Fitting an antibody to a bacterial tautomerase-like protein

A patch of protein surface that mixes prolines, alanines and a phenylalanine with charged side chains poses an awkward chemical problem. Covering its nonpolar groups releases water, which is usually favorable, but covering a charge is costly unless the binder supplies a partner for it. An antibody Fv faced such a patch on a bacterial tautomerase cis-CaaD-like domain-containing protein.

The target sequence: MPLYRCTTPVGTLDDTGRQRIAETITAIHCDLTGAPPTFVHVQFFDGPEPTLHGGIRAGRDATLTDRLIERCVREVGAIAGVEFSMRTTATNASSIFEGGRVFPEPGEEAAWLDAR

The starting antibody: VH: DVQLQESGPSLVKPSQTLSLTCSVTGDSITSEFQSWIRKFPGNRLEYMGYVYDEGTTAYNPSLKSRISITRDTSKNQYYLDLNSVTTEDTATYYCANFSGNYWGQGTLVTVSA VL: DIVLTQSPATLSVTPGNSVSLSCRASQSVSFFLHWYQQKSHESPRLLIKAASRLASGIPSRFSGSGSGTDFTLSINSVETEDFGMYFCQQIKTDNPTFGGGTKLEIK

Modelled complex:
């Protein structure tokens, strides 16, 4: 299950901006991967630097990952009015604990790398 | 190029199970959501469901009691089984990916005594 | 289930004129709506993704607009190859329902 995290400084986004970012990330992910929108989840956090993180399934083409990052940084940055840095982590399809950890506490971004 | 092709019987008797195969070439199905759609006489399209893996399926609620969509990644194929068919199941059946940018050519299945 | 109502059911047009086709959803689908063309004896062809994004290989005379519950497919300067059926599909839910279609025919 794809999980995206959007971190922005306090006051960068309101509810409308968050909704638009969630819909935009969902559309980009679905366009590039063919997944249904219901599989994409987006969480929002406050933090000092604008960052995007995407947890996606292992086995994706590296070209697809580059396009995902380029589109997300460009389109989400335009909505939020800030320049994001973004990275992705790959998860194995058999990573069952991912379901129990899909909604991590703020500041626990490193836990996504445990999908090996 | 990705290509999808439906295969299976063109005639099925009422109360039997309609079984179709979608064969996919040009890409692996392991990372794709694969759909079945049917078109009734009179140009009405009905989404039937999708499969991704054994634990990830979704079915049209009107068909849920009698539909099964499965896959075999070693053959790069996915399948439709529709139980207890009636003449109202007569339609052209399509396989397609969920995004809708790849469709098979369609196969007409007639349900008749 | 989300019901999509397409109008008109049939639209007659002289080639070279422009047309708009309507799709209305029974509840909001945000912008998660696709448009397809289907000509006689052919499979559906994806035209528009996510309400307004032109699909690969589709001529720029096709465009889509709308969000929420009201959507429009526009064809600028209809060509003879454009005649056929047009369907909308919502993809917001796990039961991605189709509209009833609009037949575009030569006047």
């Amino acid at each position: 299950m794809p999980l995206y995290r959007c971190t922005t400084p306090v006051g960068t986004l309101d509810d409308t901006g968050r909704q638009r970012i969630a819909e935009t990330i969902t559309a980009i992910h679905c366009d590039l991967t063919g997944a249904p929108p219901t599989f994409v989840h987006v969480q929002f956090f406050d933090g000092p630097e604008p960052t995007l993180h995407g947890g996606i399934r292992a086995g994706r083409d590296a070209t697809l990952t580059d396009r995902l990052i380029e589109r997300c940084v460009r389109e989400v940055g335009a909505i939020a009015g800030v320049e994001f840095s973004m990275r992705t982590t790959a998860t194995n399809a058999s990573s069952i604990f991912e379901g129990g950890r899909v909604f991590p506490e703020p500041g626990e971004e490193a836990a996504w790398l445990d999908a090996r | 190029d990705v290509q999808l092709q439906e295969s299976g019987p063109s005639l099925v008797k009422p109360s039997q199970t309609l079984s179709l195969t979608c064969s996919v070439t040009g890409d692996s199905i392991t990372s794709e959501f694969q759909s079945w759609i049917r078109k009734f006489p009179g140009n009405r399209l009905e989404y039937m469901g999708y499969v991704y893996d054994e634990g990830t399926t979704a079915y049209n609620p009107s068909l849920k009691s009698r539909i099964s969509i499965t896959r075999d990644t070693s053959k790069n194929q996915y399948y439709l089984d529709l139980n207890s068919v009636t003449t109202e199941d007569t339609a052209t059946y399509y396989c397609a990916n969920f995004s809708g940018n790849y469709w098979g050519q369609g196969t007409l299945v007639t349900v008749s005594a | 289930d989300i019901v999509l109502t397409q109008s008109p059911a049939t639209l007659s047009v002289t080639p070279g004129n422009s047309v708009s086709l309507s799709c209305r959803a029974s509840q909001s689908v945000s912008f998660f709506l696709h448009w397809y063309q289907q000509k006689s004896h052919e499979s559906p062809r994806l035209l528009i993704k996510a309400a307004s994004r032109l699909a690969s290989g589709i001529p720029s005379r096709f465009s889509g607009s709308g969000s929420g519950t009201d959507f429009t497919l526009s064809i600028n300067s209809v060509e003879t190859e454009d005649f056929g059926m047009y369907f909308c599909q919502q993809i917001k839910t796990d039961n991605p329902t189709f509209g009833g279609g609009t037949k575009l025919e030569i006047k």

All structures and binding outcomes here were computed, not measured. Residues are numbered sequentially along each chain. A script chose the mutations and made each mutant from the current lead, the best design up to that point.

The first mutant, heavy-chain F33->D/Y50->F, had far weaker predicted binding than the starting design. Heavy-chain F33 had rested against target A35, P36 and F39, with Y50 sharing the latter two. The mutant could not be placed reliably on the target. Putting a carboxylate against nonpolar residues was a likely cost, although the loss of the tyrosine hydroxyl may also have mattered.

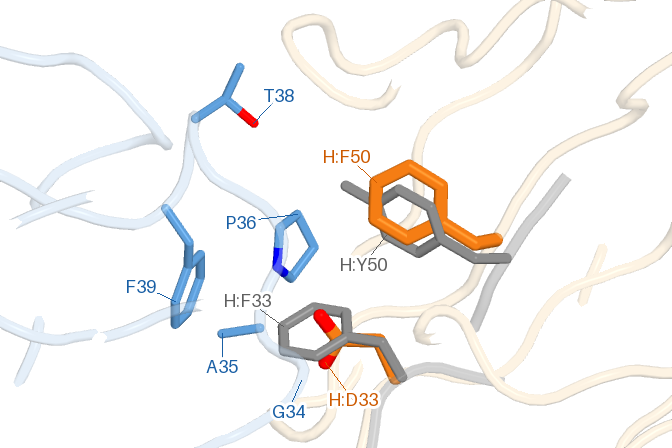
Heavy-chain F33->D/Y50->F beside target A35, P36 and F39, with old side chains in gray, new ones in orange and target residues in blue. Throughout, dashed lines are the polar contacts of just the one model drawn; the discussion ignores those that don't recur across predictions.

Heavy-chain T56->G/S99->F left predicted binding about the same. Glycine gave up the threonine's contact with target F39, while phenylalanine settled against target C30 and D31, near where serine had only grazed the surface. Heavy-chain Y52 picked up target F39 but lost its hydrogen bond to target R57. Gains and losses may have cancelled, and neither mutation was kept.

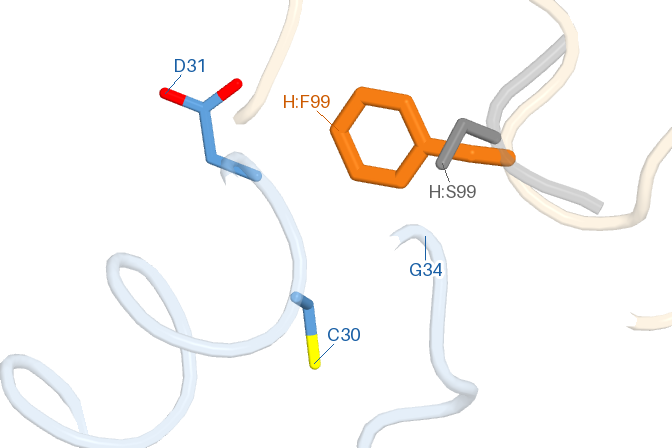
Heavy-chain S99->F near target C30, D31 and G34.

For heavy-chain Y50->F/Y52->K/F98->L, the predicted effect was strongly negative. The original rings had covered target A35, P36, P37, F39 and R57 between them, and no dependable complex emerged after the change. Lysine may have repelled target R57, and leucine may have covered the prolines poorly, but the contributions could not be separated.

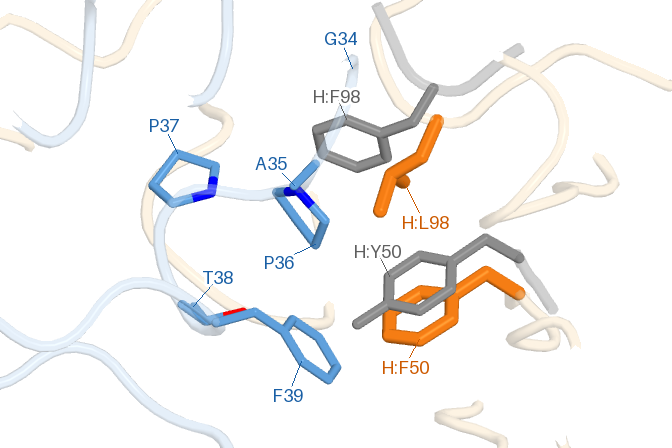
Heavy-chain Y50->F/F98->L with the target stretch from G34 to F39.

Predicted binding was also much weaker with heavy-chain F33->M/Y50->W/Y52->Q. This mutant altered two rings lying against target P36 and F39 and replaced the tyrosine bonded to target R57. Its position on the target was too uncertain to show what the new side chains did.

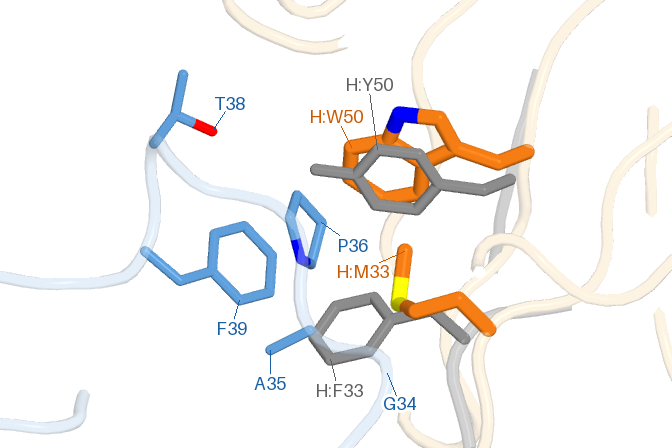
Heavy-chain F33->M/Y50->W beside target A35, P36 and F39.

Combining heavy-chain Y50->W with light-chain S30->H/K92->Q weakened predicted binding. Tryptophan still met target P36 and F39, histidine preserved the hydrogen bond to target E23 and added packing there, and glutamine, like the lysine before it, only skimmed the target. Heavy-chain Y52 and D53 even gained contacts with target F39 and R57, respectively. The contacts did not explain the decline.

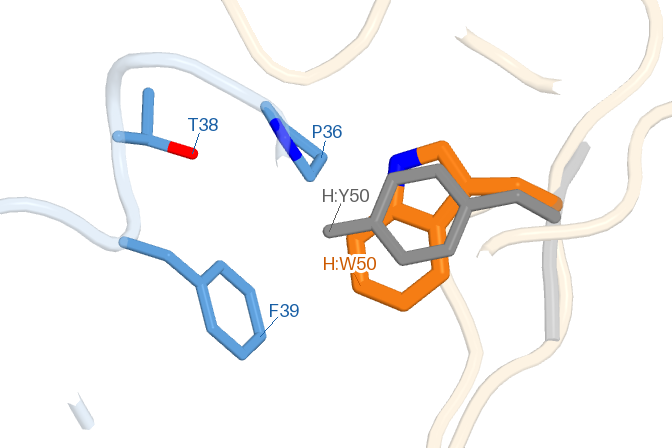
Heavy-chain Y50->W with target P36, T38 and F39.

Light-chain F31->I made predicted binding stronger, and this mutant became the current lead. Phenylalanine had leaned on target E23 and A27, whereas isoleucine reached only E23. A smaller, branched side chain may have sat more comfortably against this helix, though the contacts alone offered no clear reason for the gain.

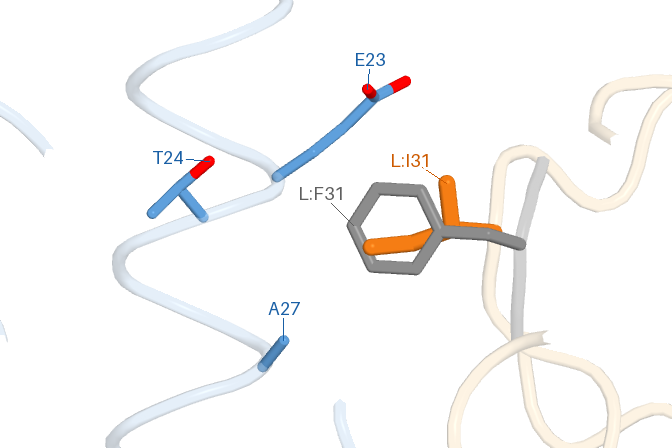
Light-chain F31->I next to target E23, T24 and A27.

Heavy-chain F33->Y together with light-chain I31->K/F32->E had a large negative predicted effect. Light-chain I31 had touched target E23, and F32 had covered target T26, A27 and P37. No trustworthy arrangement was found for the mutant. Glutamate was plausibly a poor substitute on a largely nonpolar spot flanked by acids, but the lysine or the new heavy-chain hydroxyl could have shared the blame.

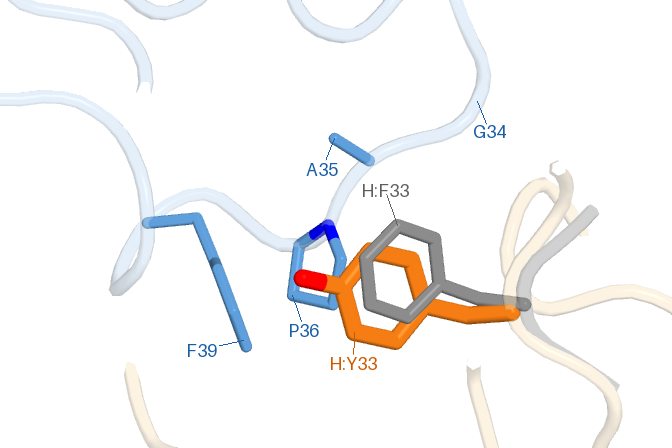
Heavy-chain F33->Y, overlaid on the earlier design's pose, with target A35, P36 and F39.

On its own, heavy-chain Y50->M gave far weaker predicted binding. In the current lead, tyrosine pressed against target P36, which methionine hardly reached. Other contacts shifted too: heavy-chain Y52 left target R57 for F39, heavy-chain F98 gained target A35, and light-chain D94 lost its hydrogen bond to target T38. The rigid ring therefore seemed to help position its neighbors, a job poorly suited to a flexible side chain.

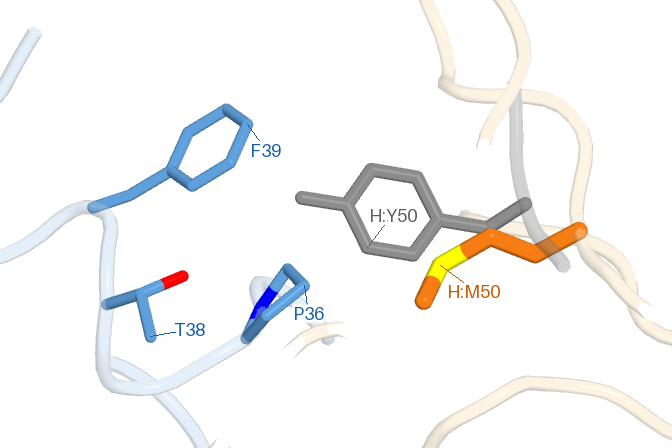
Heavy-chain Y50->M beside target P36, T38 and F39.

The predicted effect of heavy-chain G55->R with light-chain S30->G was positive, and both mutations joined the current lead. Neither residue at heavy-chain position 55 made lasting contact with the target. The light-chain glycine surrendered serine's hydrogen bond and packing with target E23, while light-chain F32 gained a contact there. An exposed hydrogen bond competes with water and may have been cheap to lose, but neither mutation could be credited alone.

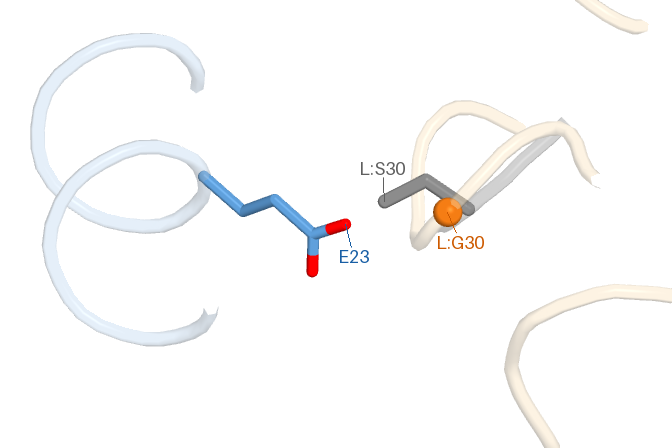
Light-chain S30->G next to target E23.

Heavy-chain Q34->W made no appreciable difference to predicted binding and was not retained. Neither side chain engaged the target consistently, which probably explained why so large a change counted for so little.

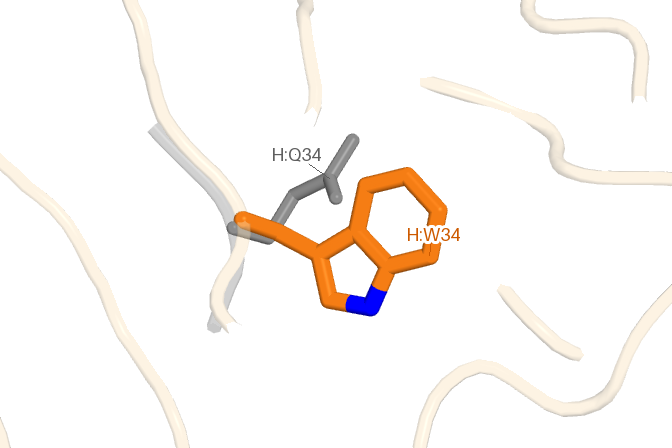
Heavy-chain Q34->W, with no target residue close enough to draw.

Reversing a charge with heavy-chain R55->E had a neutral predicted effect, so arginine stayed. Glutamate likewise found no steady partner on the target. This suggested that the earlier gain had not depended on a positive charge at this position.

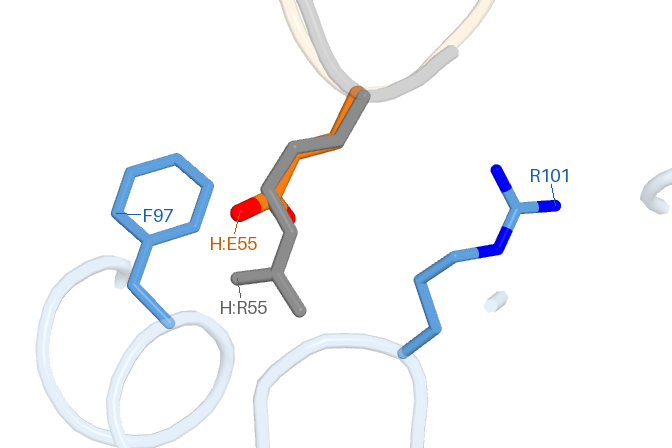
Heavy-chain R55->E with target F97 and R101.

With heavy-chain F33->M, predicted binding became much weaker. Methionine kept the contacts with target P36 and F39 but lost the one with A35. Because this mutation came alone, it indicated that a nonpolar side chain was not enough. A flat aromatic face can stack against a proline ring, and that fit may have been what methionine lacked.

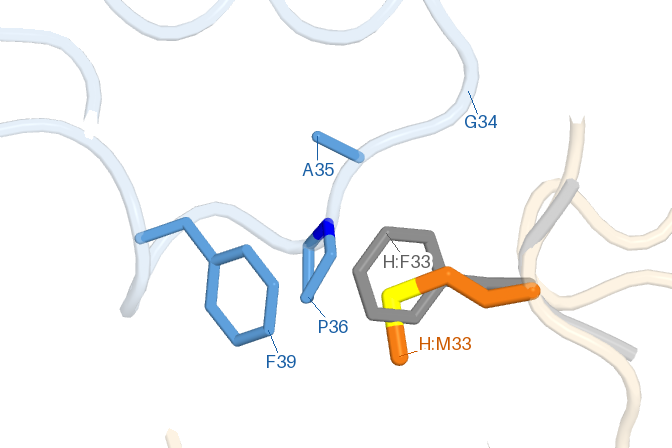
Heavy-chain F33->M beside target G34, A35, P36 and F39.

Heavy-chain F33->R/T56->L produced a sharply negative predicted effect. Both original residues had touched target F39, and the mutant had no convincing placement. Losing the ring at heavy-chain position 33 was a likely cause, given the methionine result, although leucine's part remained unknown.

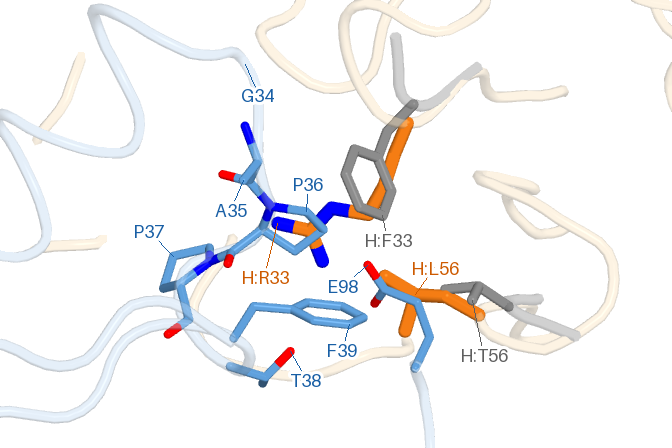
Heavy-chain F33->R/T56->L, overlaid on the earlier design's pose, with target G34 through F39 and E98.

Pairing heavy-chain S31->M with light-chain G30->K left predicted binding essentially unchanged. Serine had only brushed target T33, whereas methionine lay against target R57, G59 and R60, and lysine restored packing with target E23. The cost of ordering two long, flexible side chains may have offset the added contact. The current lead stayed as it was.

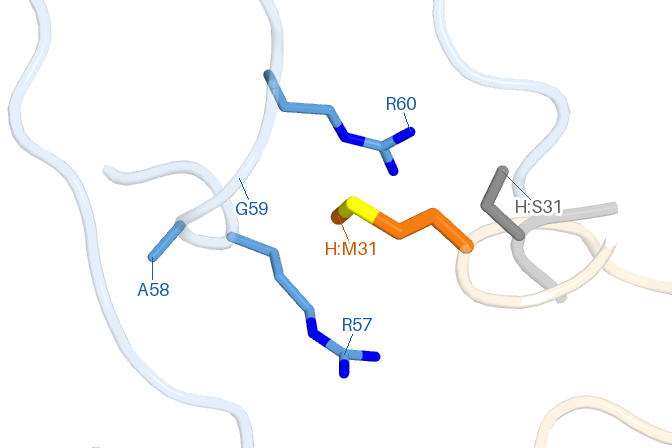
Heavy-chain S31->M near target R57, A58, G59 and R60.

Adding a hydroxyl through heavy-chain F98->Y led to weaker predicted binding. Tyrosine retained the contacts with target P36 and P37 and added A35, so lost packing was no explanation. Possibly the hydroxyl had to shed water without finding a hydrogen-bond partner on the target.

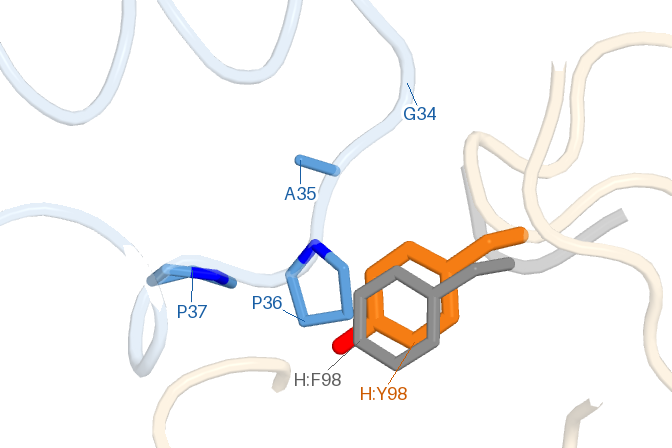
Heavy-chain F98->Y with target G34, A35, P36 and P37.

Heavy-chain S99->R with light-chain I91->V/K92->G strengthened predicted binding, and all three were kept. Where serine had scarcely met target C30 and G34, arginine lay against G34 and formed a hydrogen bond to the backbone of target D31. Valine preserved the contact with target P37, and light-chain position 92 remained at the fringe of target T38. Light-chain R53 gained packing with target A27, while light-chain D94 lost its packing with T38. The backbone bond was an appealing explanation, but no mutant tested the arginine alone.

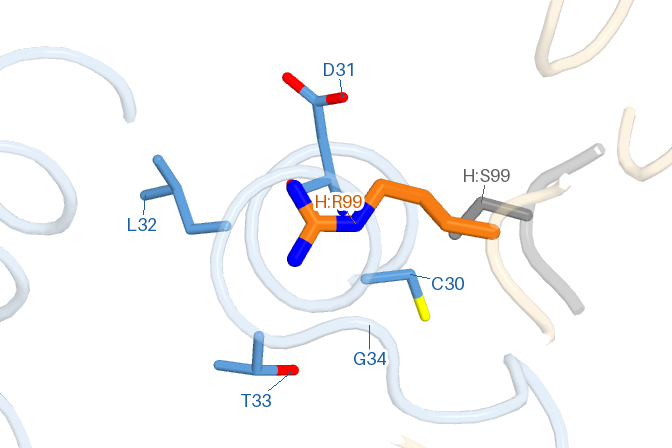
Heavy-chain S99->R beside target C30, D31, L32, T33 and G34.

That mutant was the best design overall, with a confidently modelled interface and far stronger predicted binding than the start. It carried heavy-chain G55->R/S99->R and light-chain S30->G/F31->I/I91->V/K92->G.

The final antibody: VH: DVQLQESGPSLVKPSQTLSLTCSVTGDSITSEFQSWIRKFPGNRLEYMGYVYDERTTAYNPSLKSRISITRDTSKNQYYLDLNSVTTEDTATYYCANFRGNYWGQGTLVTVSA VL: DIVLTQSPATLSVTPGNSVSLSCRASQSVGIFLHWYQQKSHESPRLLIKAASRLASGIPSRFSGSGSGTDFTLSINSVETEDFGMYFCQQVGTDNPTFGGGTKLEIK

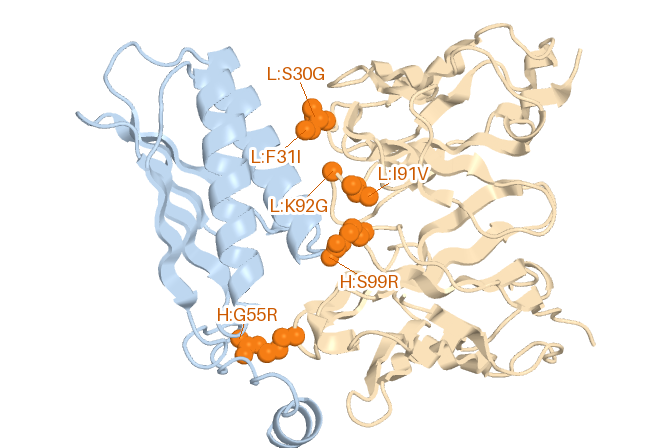
The whole final complex, with the target in pale blue, the antibody in pale orange and side chains that differ from the start as orange spheres.

For this target, the predictions favored aromatic cover over its A35, P36, P37 and F39. The clearest cases were heavy-chain F33, Y50 and F98, where single substitutions each weakened predicted binding. Light-chain F32 and V91 and heavy-chain T56 completed that nonpolar center. Around it, the preferred design offered polar partners: heavy-chain Y52 for target R57, light-chain D94 for target T38, heavy-chain R99 for the target D31 backbone, and salt bridges from light-chain K49 and R53 to target D31 and E75, respectively. Their individual worth was not tested.

Near target E23, the predictions preferred isoleucine to phenylalanine at light-chain position 31 and did not require a hydrogen bond from position 30. They disfavored methionine in place of the rings at heavy-chain positions 33 and 50, a hydroxyl on heavy-chain F98, and every combination that swapped an interface aromatic for a charged residue. Extra contacts alone were no guarantee of stronger predicted binding.